Mutations in a nanobody modelled against a bacterial ferredoxin

The target is a bacterial ferredoxin: MVSSSMTSQEIEACIKACLDCHQVCTEMVMHCLKQGGEHVEPSHIQAMLDCAEICQTSAHFMLRRSPLHGRTCEVCAEACERCASECGRFDDERMKACADACRTCARACRDAAPIALAA

The starting nanobody, numbered sequentially along its chain rather than by an antibody scheme: QVQLQESGGGLVQAGGSLRLSCTASGRIDSESSFGWFRQAPGKDREFVAAIRGSSGRTDNAGSVKGRFTISRDNAKNTVYLQMNSLKPEDTAVYYCAARARDPDYPYRWSVYWGQGTQVTVSS

Predicted structure:
Amino acid sequence: MVSSSMTSQEIEACIKACLDCHQVCTEMVMHCLKQGGEHVEPSHIQAMLDCAEICQTSAHFMLRRSPLHGRTCEVCAEACERCASECGRFDDERMKACADACRTCARACRDAAPIALAA
Amino acid sequence: QVQLQESGGGLVQAGGSLRLSCTASGRIDSESSFGWFRQAPGKDREFVAAIRGSSGRTDNAGSVKGRFTISRDNAKNTVYLQMNSLKPEDTAVYYCAARARDPDYPYRWSVYWGQGTQVTVSS
Repeated sequence: MVSSSMTSQEIEACIKACLDCHQVCTEMVMHCLKQGGEHVEPSHIQAMLDCAEICQTSAHFMLRRSPLHGRTCEVCAEACERCASECGRFDDERMKACADACRTCARACRDAAPIALAA
Repeated sequence: QVQLQESGGGLVQAGGSLRLSCTASGRIDSESSFGWFRQAPGKDREFVAAIRGSSGRTDNAGSVKGRFTISRDNAKNTVYLQMNSLKPEDTAVYYCAARARDPDYPYRWSVYWGQGTQVTVSS
């Protein structure tokens, strides 16, 4: 196992970003359903739902300092990048804000995850 | 595809210094995180130092804190490990690692490893 040395500063920033992203993505699903059209494409809705779910899970793992948090942060970063790309396709101000929250969360999750697991 | 090449290893007396370099080629950007790891004969590979892509913050293993400093030069796609006050127990093969975008699925970030460079610290 590769030794992981992560400061509490990265963990705390990531927890905050994940909880914010979870809230934003959850609210944005309802916004998209009201807009219709391209906003309700299955891949778009799926990206927001996946992001919301993994962000909550990642925050919980980090809050209890689970040794598994690095793996959940990796998945969370990937889901958030996909969600940011999907939301960024729209000019809507709420969609742009969602994309920004997702990008912030993805960066925080990459910083909170160890670079490598056991070699 | 990302490739990493370490350099700067060698033989040095205890108390001496070395600077390791790791040059990345391929698709790598300023948000990539880099790390240094080492493996002594008969031991597991261990974390030495990391520099985070997003925040730029660095982190060091306790055994090297105050002695080793990781840094990077994005213009040269190069990461450095300045090793001061070297001790015989620092003898190991040192590996560079980077987290960078998967070329086939850009939402995923993968870890890439260099070939390693030998550092030997004599008494």

All structures and binding effects described here are computed, and only experiment could confirm them.

The first candidate puts methionine in place of Gly35, in the nanobody's CDR1 loop, and binding is predicted to be weaker than for the starting design. Glycine only grazes the target's Ile115, whereas methionine rests against it. However, the nanobody shifts, its Phe37 and Phe47 lose contacts, and its Arg57 gives up a hydrogen bond to the target's Gln9. These losses may outweigh the local gain. The starting design remains the template, the best design so far, on which each candidate is built and judged.

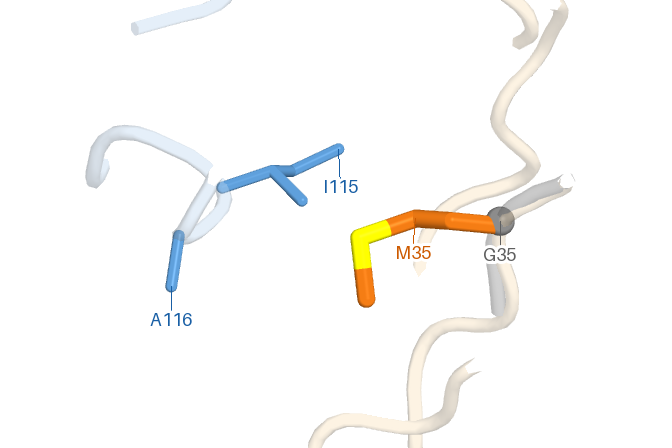
Methionine in place of Gly35 near the target's Ile115 and Ala116, with the old binder laid onto the new pose, the old side chain gray, the new one orange and target residues blue. In every panel, a dashed line is a polar contact in that particular model; a bond that most other predictions lack is treated as absent in the text.

Aspartate in place of Arg57 in CDR2, with threonine in place of Tyr107 and tyrosine in place of Trp109 in CDR3, is flagged as probably far looser than the template. No reliable pose emerges. In the template, Arg57 forms a salt bridge with the target's Glu10, Tyr107 lies along the target's Glu81, Arg82 and Ser85, and Trp109 hydrogen-bonds to that same Glu81. Reversing a charge and shrinking aromatic side chains could each be costly, but their effects cannot be separated. None is kept.

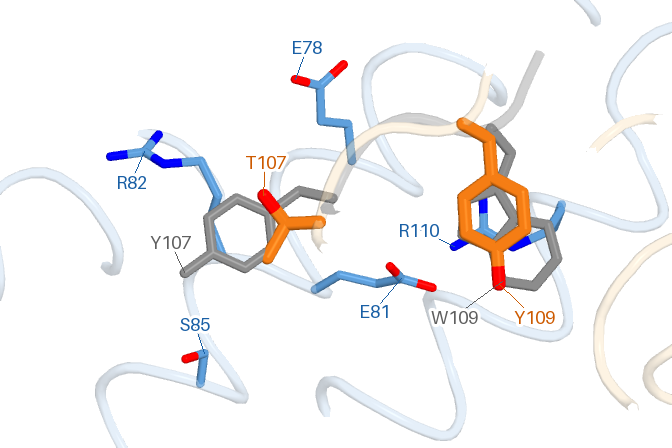
Threonine in place of Tyr107 and tyrosine in place of Trp109, with the target's Glu81, Arg82, Ser85 and Arg110.

With tryptophan in place of Val111 in CDR3, predicted binding is tentatively unchanged. Valine touches the target's Ile115, and the larger ring reaches Ala118 as well. Elsewhere, the nanobody's Ser55 loses its hydrogen bonds to the target's Asp111, so gains and losses may cancel. The template keeps valine.

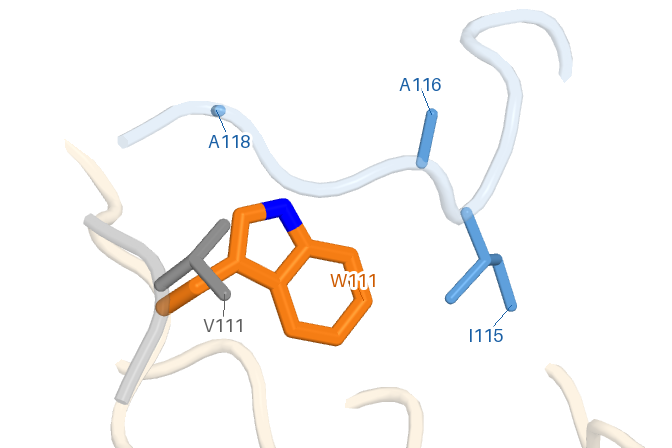
Tryptophan in place of Val111, with the target's Ile115, Ala116 and Ala118.

Leucine in place of Ala50, aspartate in place of Gly53 and threonine in place of Arg57, all in CDR2, together seem to hurt predicted binding badly. Ala50 and Gly53 sit at the edge of contact with the target's Ile115 and Asp111, respectively. The new aspartate could repel Asp111, and threonine cannot reproduce arginine's salt bridge to the target's Glu10. Without a dependable pose these remain conjectures, and all three mutations are dropped.

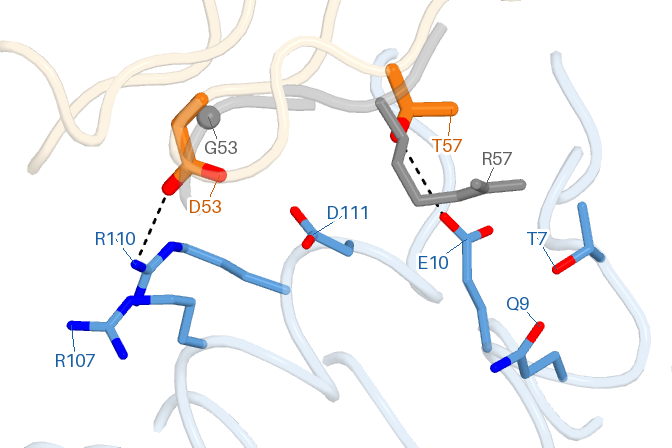
Threonine in place of Arg57 and aspartate in place of Gly53, with the target's Gln9, Glu10 and Asp111.

With asparagine in place of Tyr105 in CDR3, binding is predicted to be about the same. The ring's contact with the target's Glu78 becomes a hydrogen bond from the amide, while the nanobody's Arg52 loses a backbone hydrogen bond to the target. Position 105 appears to accept either way of meeting the glutamate, and tyrosine stays.

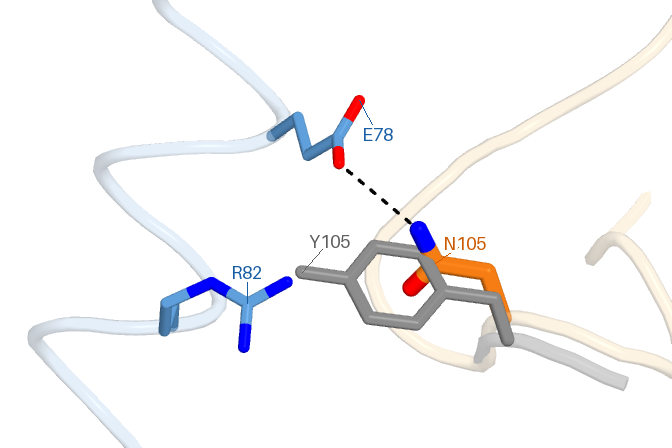
Asparagine in place of Tyr105, with the target's Glu78 and Arg82.

Methionine in place of Gly35, threonine in place of Ser55 in CDR2 and leucine in place of Arg99 in CDR3 give a candidate that is probably tighter than the template, by prediction. Methionine now nestles against the target's Pro114, Ile115 and Ala118. Leucine gives up arginine's salt bridge to the target's Glu74 and hydrogen bonds to the backbone of Pro114 and Ile115, resting instead on Arg110 and Pro114. Threonine loses serine's hydrogen bonds to the target's Asp111, though the nanobody's Ser54 gains one. A more nonpolar surface around the target's Pro114 may explain the gain. Methionine alone fared worse, so the credit belongs to the combination, which becomes the template.

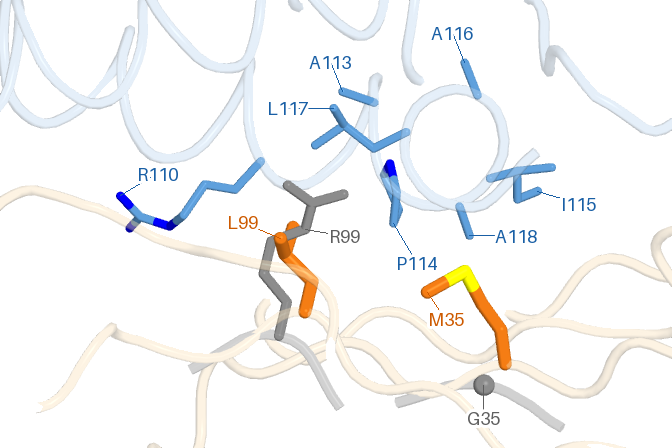
Leucine in place of Arg99 and methionine in place of Gly35, with the target's Arg110, Pro114, Ile115 and Ala118.

With phenylalanine in place of Met35, predicted binding is tentatively much reduced. Of methionine's partners on the target, the ring keeps Pro114 but loses Ile115 and Ala118. The pose moves, and the nanobody's Ser54 no longer hydrogen-bonds to the target's Asp111. A rigid ring presumably fits this space less well than a flexible chain, and methionine is retained.

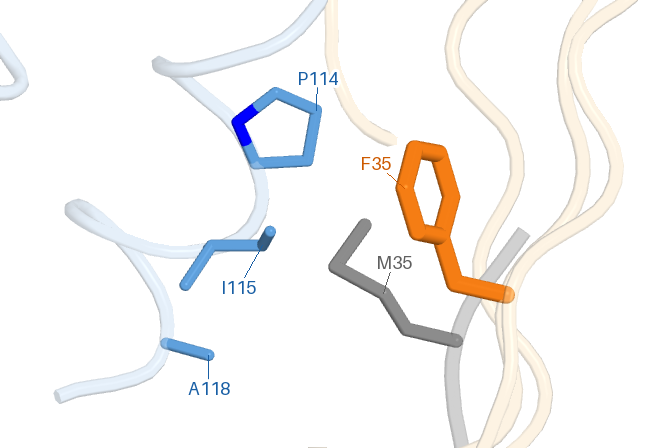
Phenylalanine in place of Met35, with the target's Pro114, Ile115 and Ala118.

Glutamate in place of Arg108 in CDR3 seems to do great harm to predicted binding, and the model cannot place the nanobody with confidence. Arginine lies against the target's Glu78 and forms a salt bridge with it. Glutamate would turn that attraction into repulsion, a likely cause of the loss. The template keeps arginine.

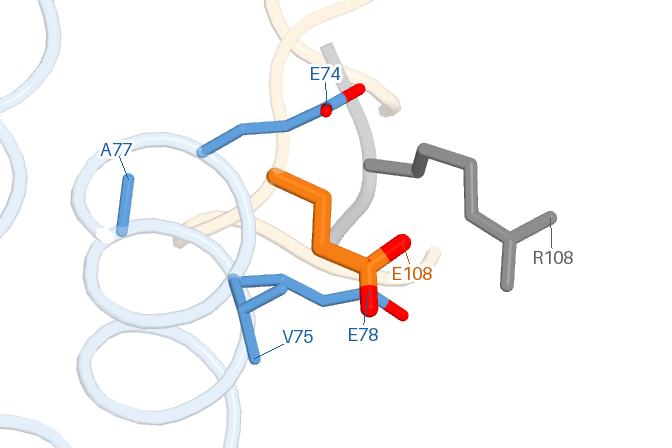
Glutamate in place of Arg108, laid onto the earlier pose, with the target's Glu74 and Glu78.

With glutamate in place of Ser54 in CDR2, and tyrosine in place of Pro106 and histidine in place of Trp109 in CDR3, binding is predicted to be far weaker. Ser54 hydrogen-bonds to the target's Asp111, an unwelcoming neighbour for another acid. Pro106 scarcely meets the target's Glu81 but may shape the loop, while Trp109 bonds to that glutamate and leans on the target's Arg110. No trustworthy pose shows which mutation matters most, and the template stands.

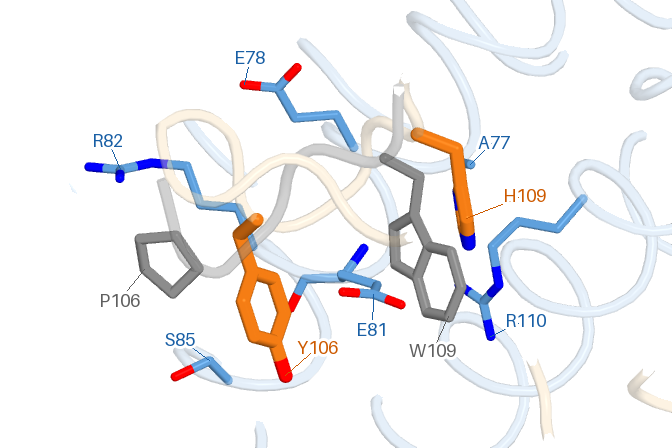
Histidine in place of Trp109 and tyrosine in place of Pro106, laid onto the earlier pose, with the target's Glu81 and Arg110.

Asparagine in place of Ser54 is flagged as probably tighter than the template in the model. Serine touches the target's Arg107 and hydrogen-bonds to Asp111. Asparagine keeps these contacts, adds a hydrogen bond to the backbone of Arg107, and engages Asp111 through its own backbone too. The nanobody's neighbouring Thr55 also gains hydrogen bonds to Asp111. A neutral amide, able both to donate and to accept, seems well suited to this site, and the candidate becomes the template.

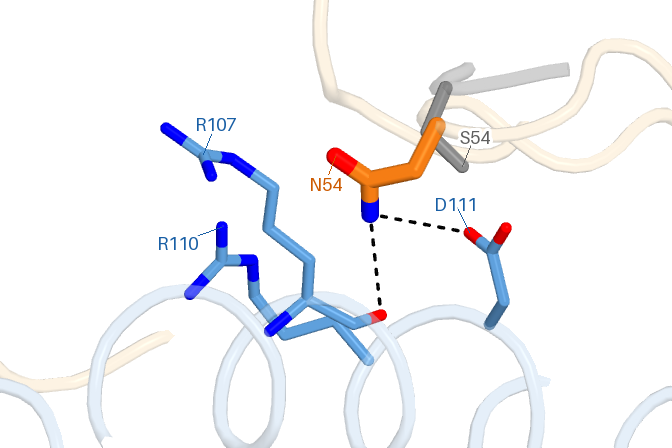
Asparagine in place of Ser54, with the target's Arg107, Arg110 and Asp111.

With glutamine in place of Arg52 in CDR2, predicted binding tentatively falls a long way, leaving no credible pose. Arginine spans the target's Glu10 and Asp111, making a salt bridge with the first and a hydrogen bond to the backbone of the second. Glutamine is shorter and uncharged, so it probably cannot link these acidic residues. Arginine stays.

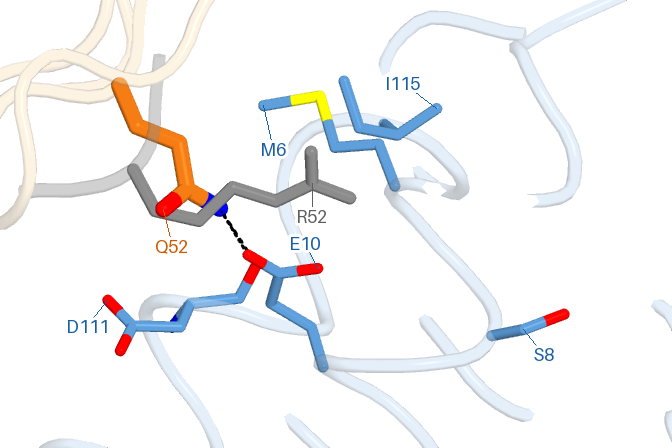
Glutamine in place of Arg52, with the target's Glu10 and Asp111.

Tryptophan in place of Val111, tried now on the current template, seems to help predicted binding. Valine here touches the target's Leu117 and Ala118, while tryptophan covers Ala113, Pro114 and Leu117. The pose adjusts: the nanobody's Met35 and Phe47 leave the target's Ile115, Met35 and Phe37 reach Leu117, and Phe47 meets Met6. The same mutation made little difference to the starting design, so its value apparently depends on the surrounding side chains. It joins the template.

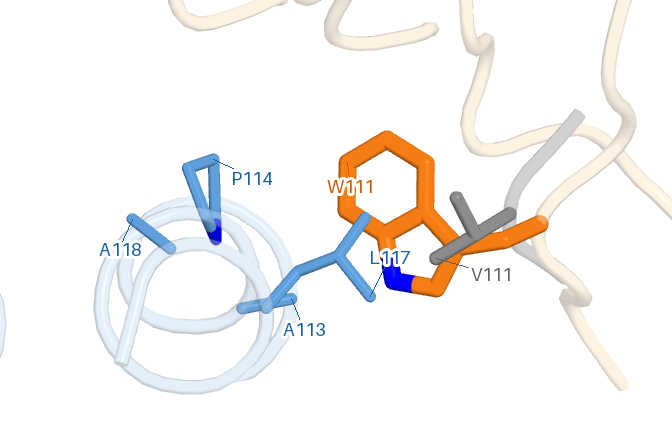
Tryptophan in place of Val111, with the target's Ala113, Pro114, Leu117 and Ala118.

With glycine in place of Met35, restoring the original residue, binding is predicted to be far weaker. Methionine's contacts with the target's Pro114, Leu117 and Ala118 vanish, and glycine makes no lasting contact of its own. The pose shifts, and the nanobody's Asn54 and Thr55 lose their backbone hydrogen bonds to the target's Asp111. Methionine, unfavorable in the starting design, now appears to support the whole arrangement, and it is kept.

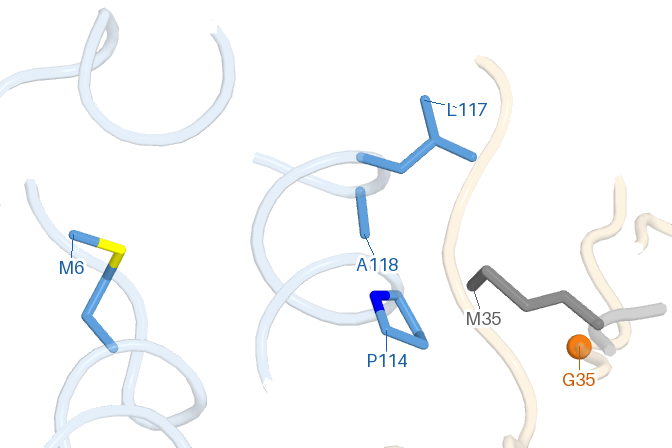
Glycine in place of Met35, with the target's Pro114, Leu117 and Ala118.

Asparagine in place of Thr55 is probably indistinguishable from the template in predicted binding. Both residues hydrogen-bond to the target's Asp111 through their backbone. Asparagine adds a bond to the target's Glu10, and the contacts do not explain why this brings no clear gain. Threonine remains.

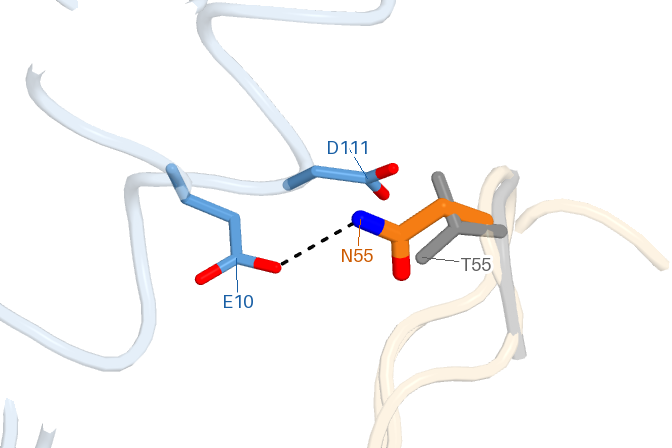
Asparagine in place of Thr55, with the target's Glu10 and Asp111.

With proline in place of Met35, leucine in place of Gly53 and aspartate in place of Asn54, predicted binding is tentatively far lower, and the pose is unresolved. Proline lacks methionine's reach toward the target's Leu117 and Ala118, and leucine may crowd the turn beside the target's Asp111. Aspartate would replace a hydrogen-bonding amide with a like charge next to that acid. Any of these could be responsible, and none is adopted.

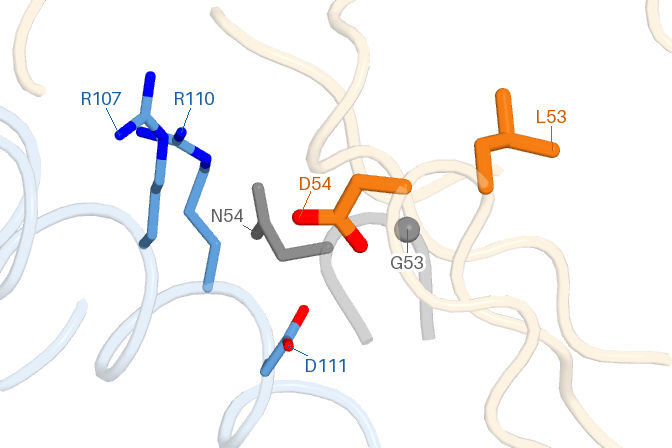
Aspartate in place of Asn54 and leucine in place of Gly53, laid onto the earlier pose, with the target's Arg107 and Asp111.

The best design overall carries Met35, Asn54, Thr55, Leu99 and Trp111. It has a confidently modelled interface and is predicted to bind far better than the starting nanobody.

Its sequence is: QVQLQESGGGLVQAGGSLRLSCTASGRIDSESSFMWFRQAPGKDREFVAAIRGNTGRTDNAGSVKGRFTISRDNAKNTVYLQMNSLKPEDTAVYYCAALARDPDYPYRWSWYWGQGTQVTVSS

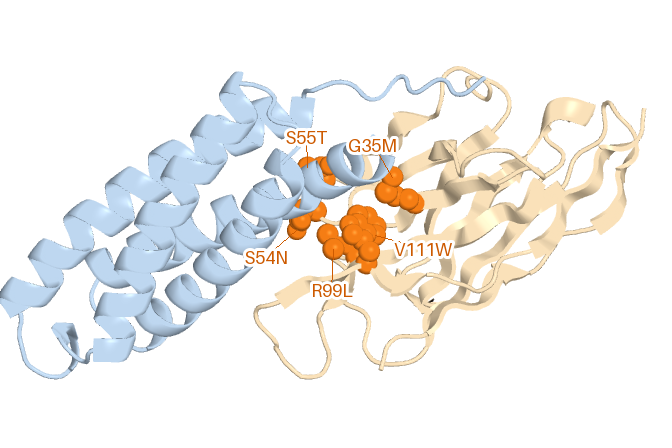
The whole final complex, with the target pale blue, the binder pale orange and the side chains that differ from the start as orange spheres.

Against this ferredoxin, the predictions favor a fitted nonpolar surface over the target's Pro114, Leu117 and Ala118. The binder supplies it with a flexible methionine at 35 and tryptophan at 111, alongside Phe37 and Phe47, with Leu99 nearby on the target's Arg110. These residues are best judged together, since neither the methionine nor the tryptophan helps the starting design alone.

The predictions also favor arginine at binder positions 52 and 108, facing the target's Glu10 and Glu78, and a neutral amide at 54, between the target's Arg107 and Asp111. The binder's Arg57, Tyr107 and Trp109 make modelled contacts worth preserving, although they are changed only in combinations. Binder positions 55 and 105 tolerate asparagine. The mutations to avoid are those that put an acid opposite the target's acids, remove the charge and reach of the binder's Arg52, or, once the nonpolar surface is in place, leave binder position 35 empty or fill it with a rigid phenyl ring.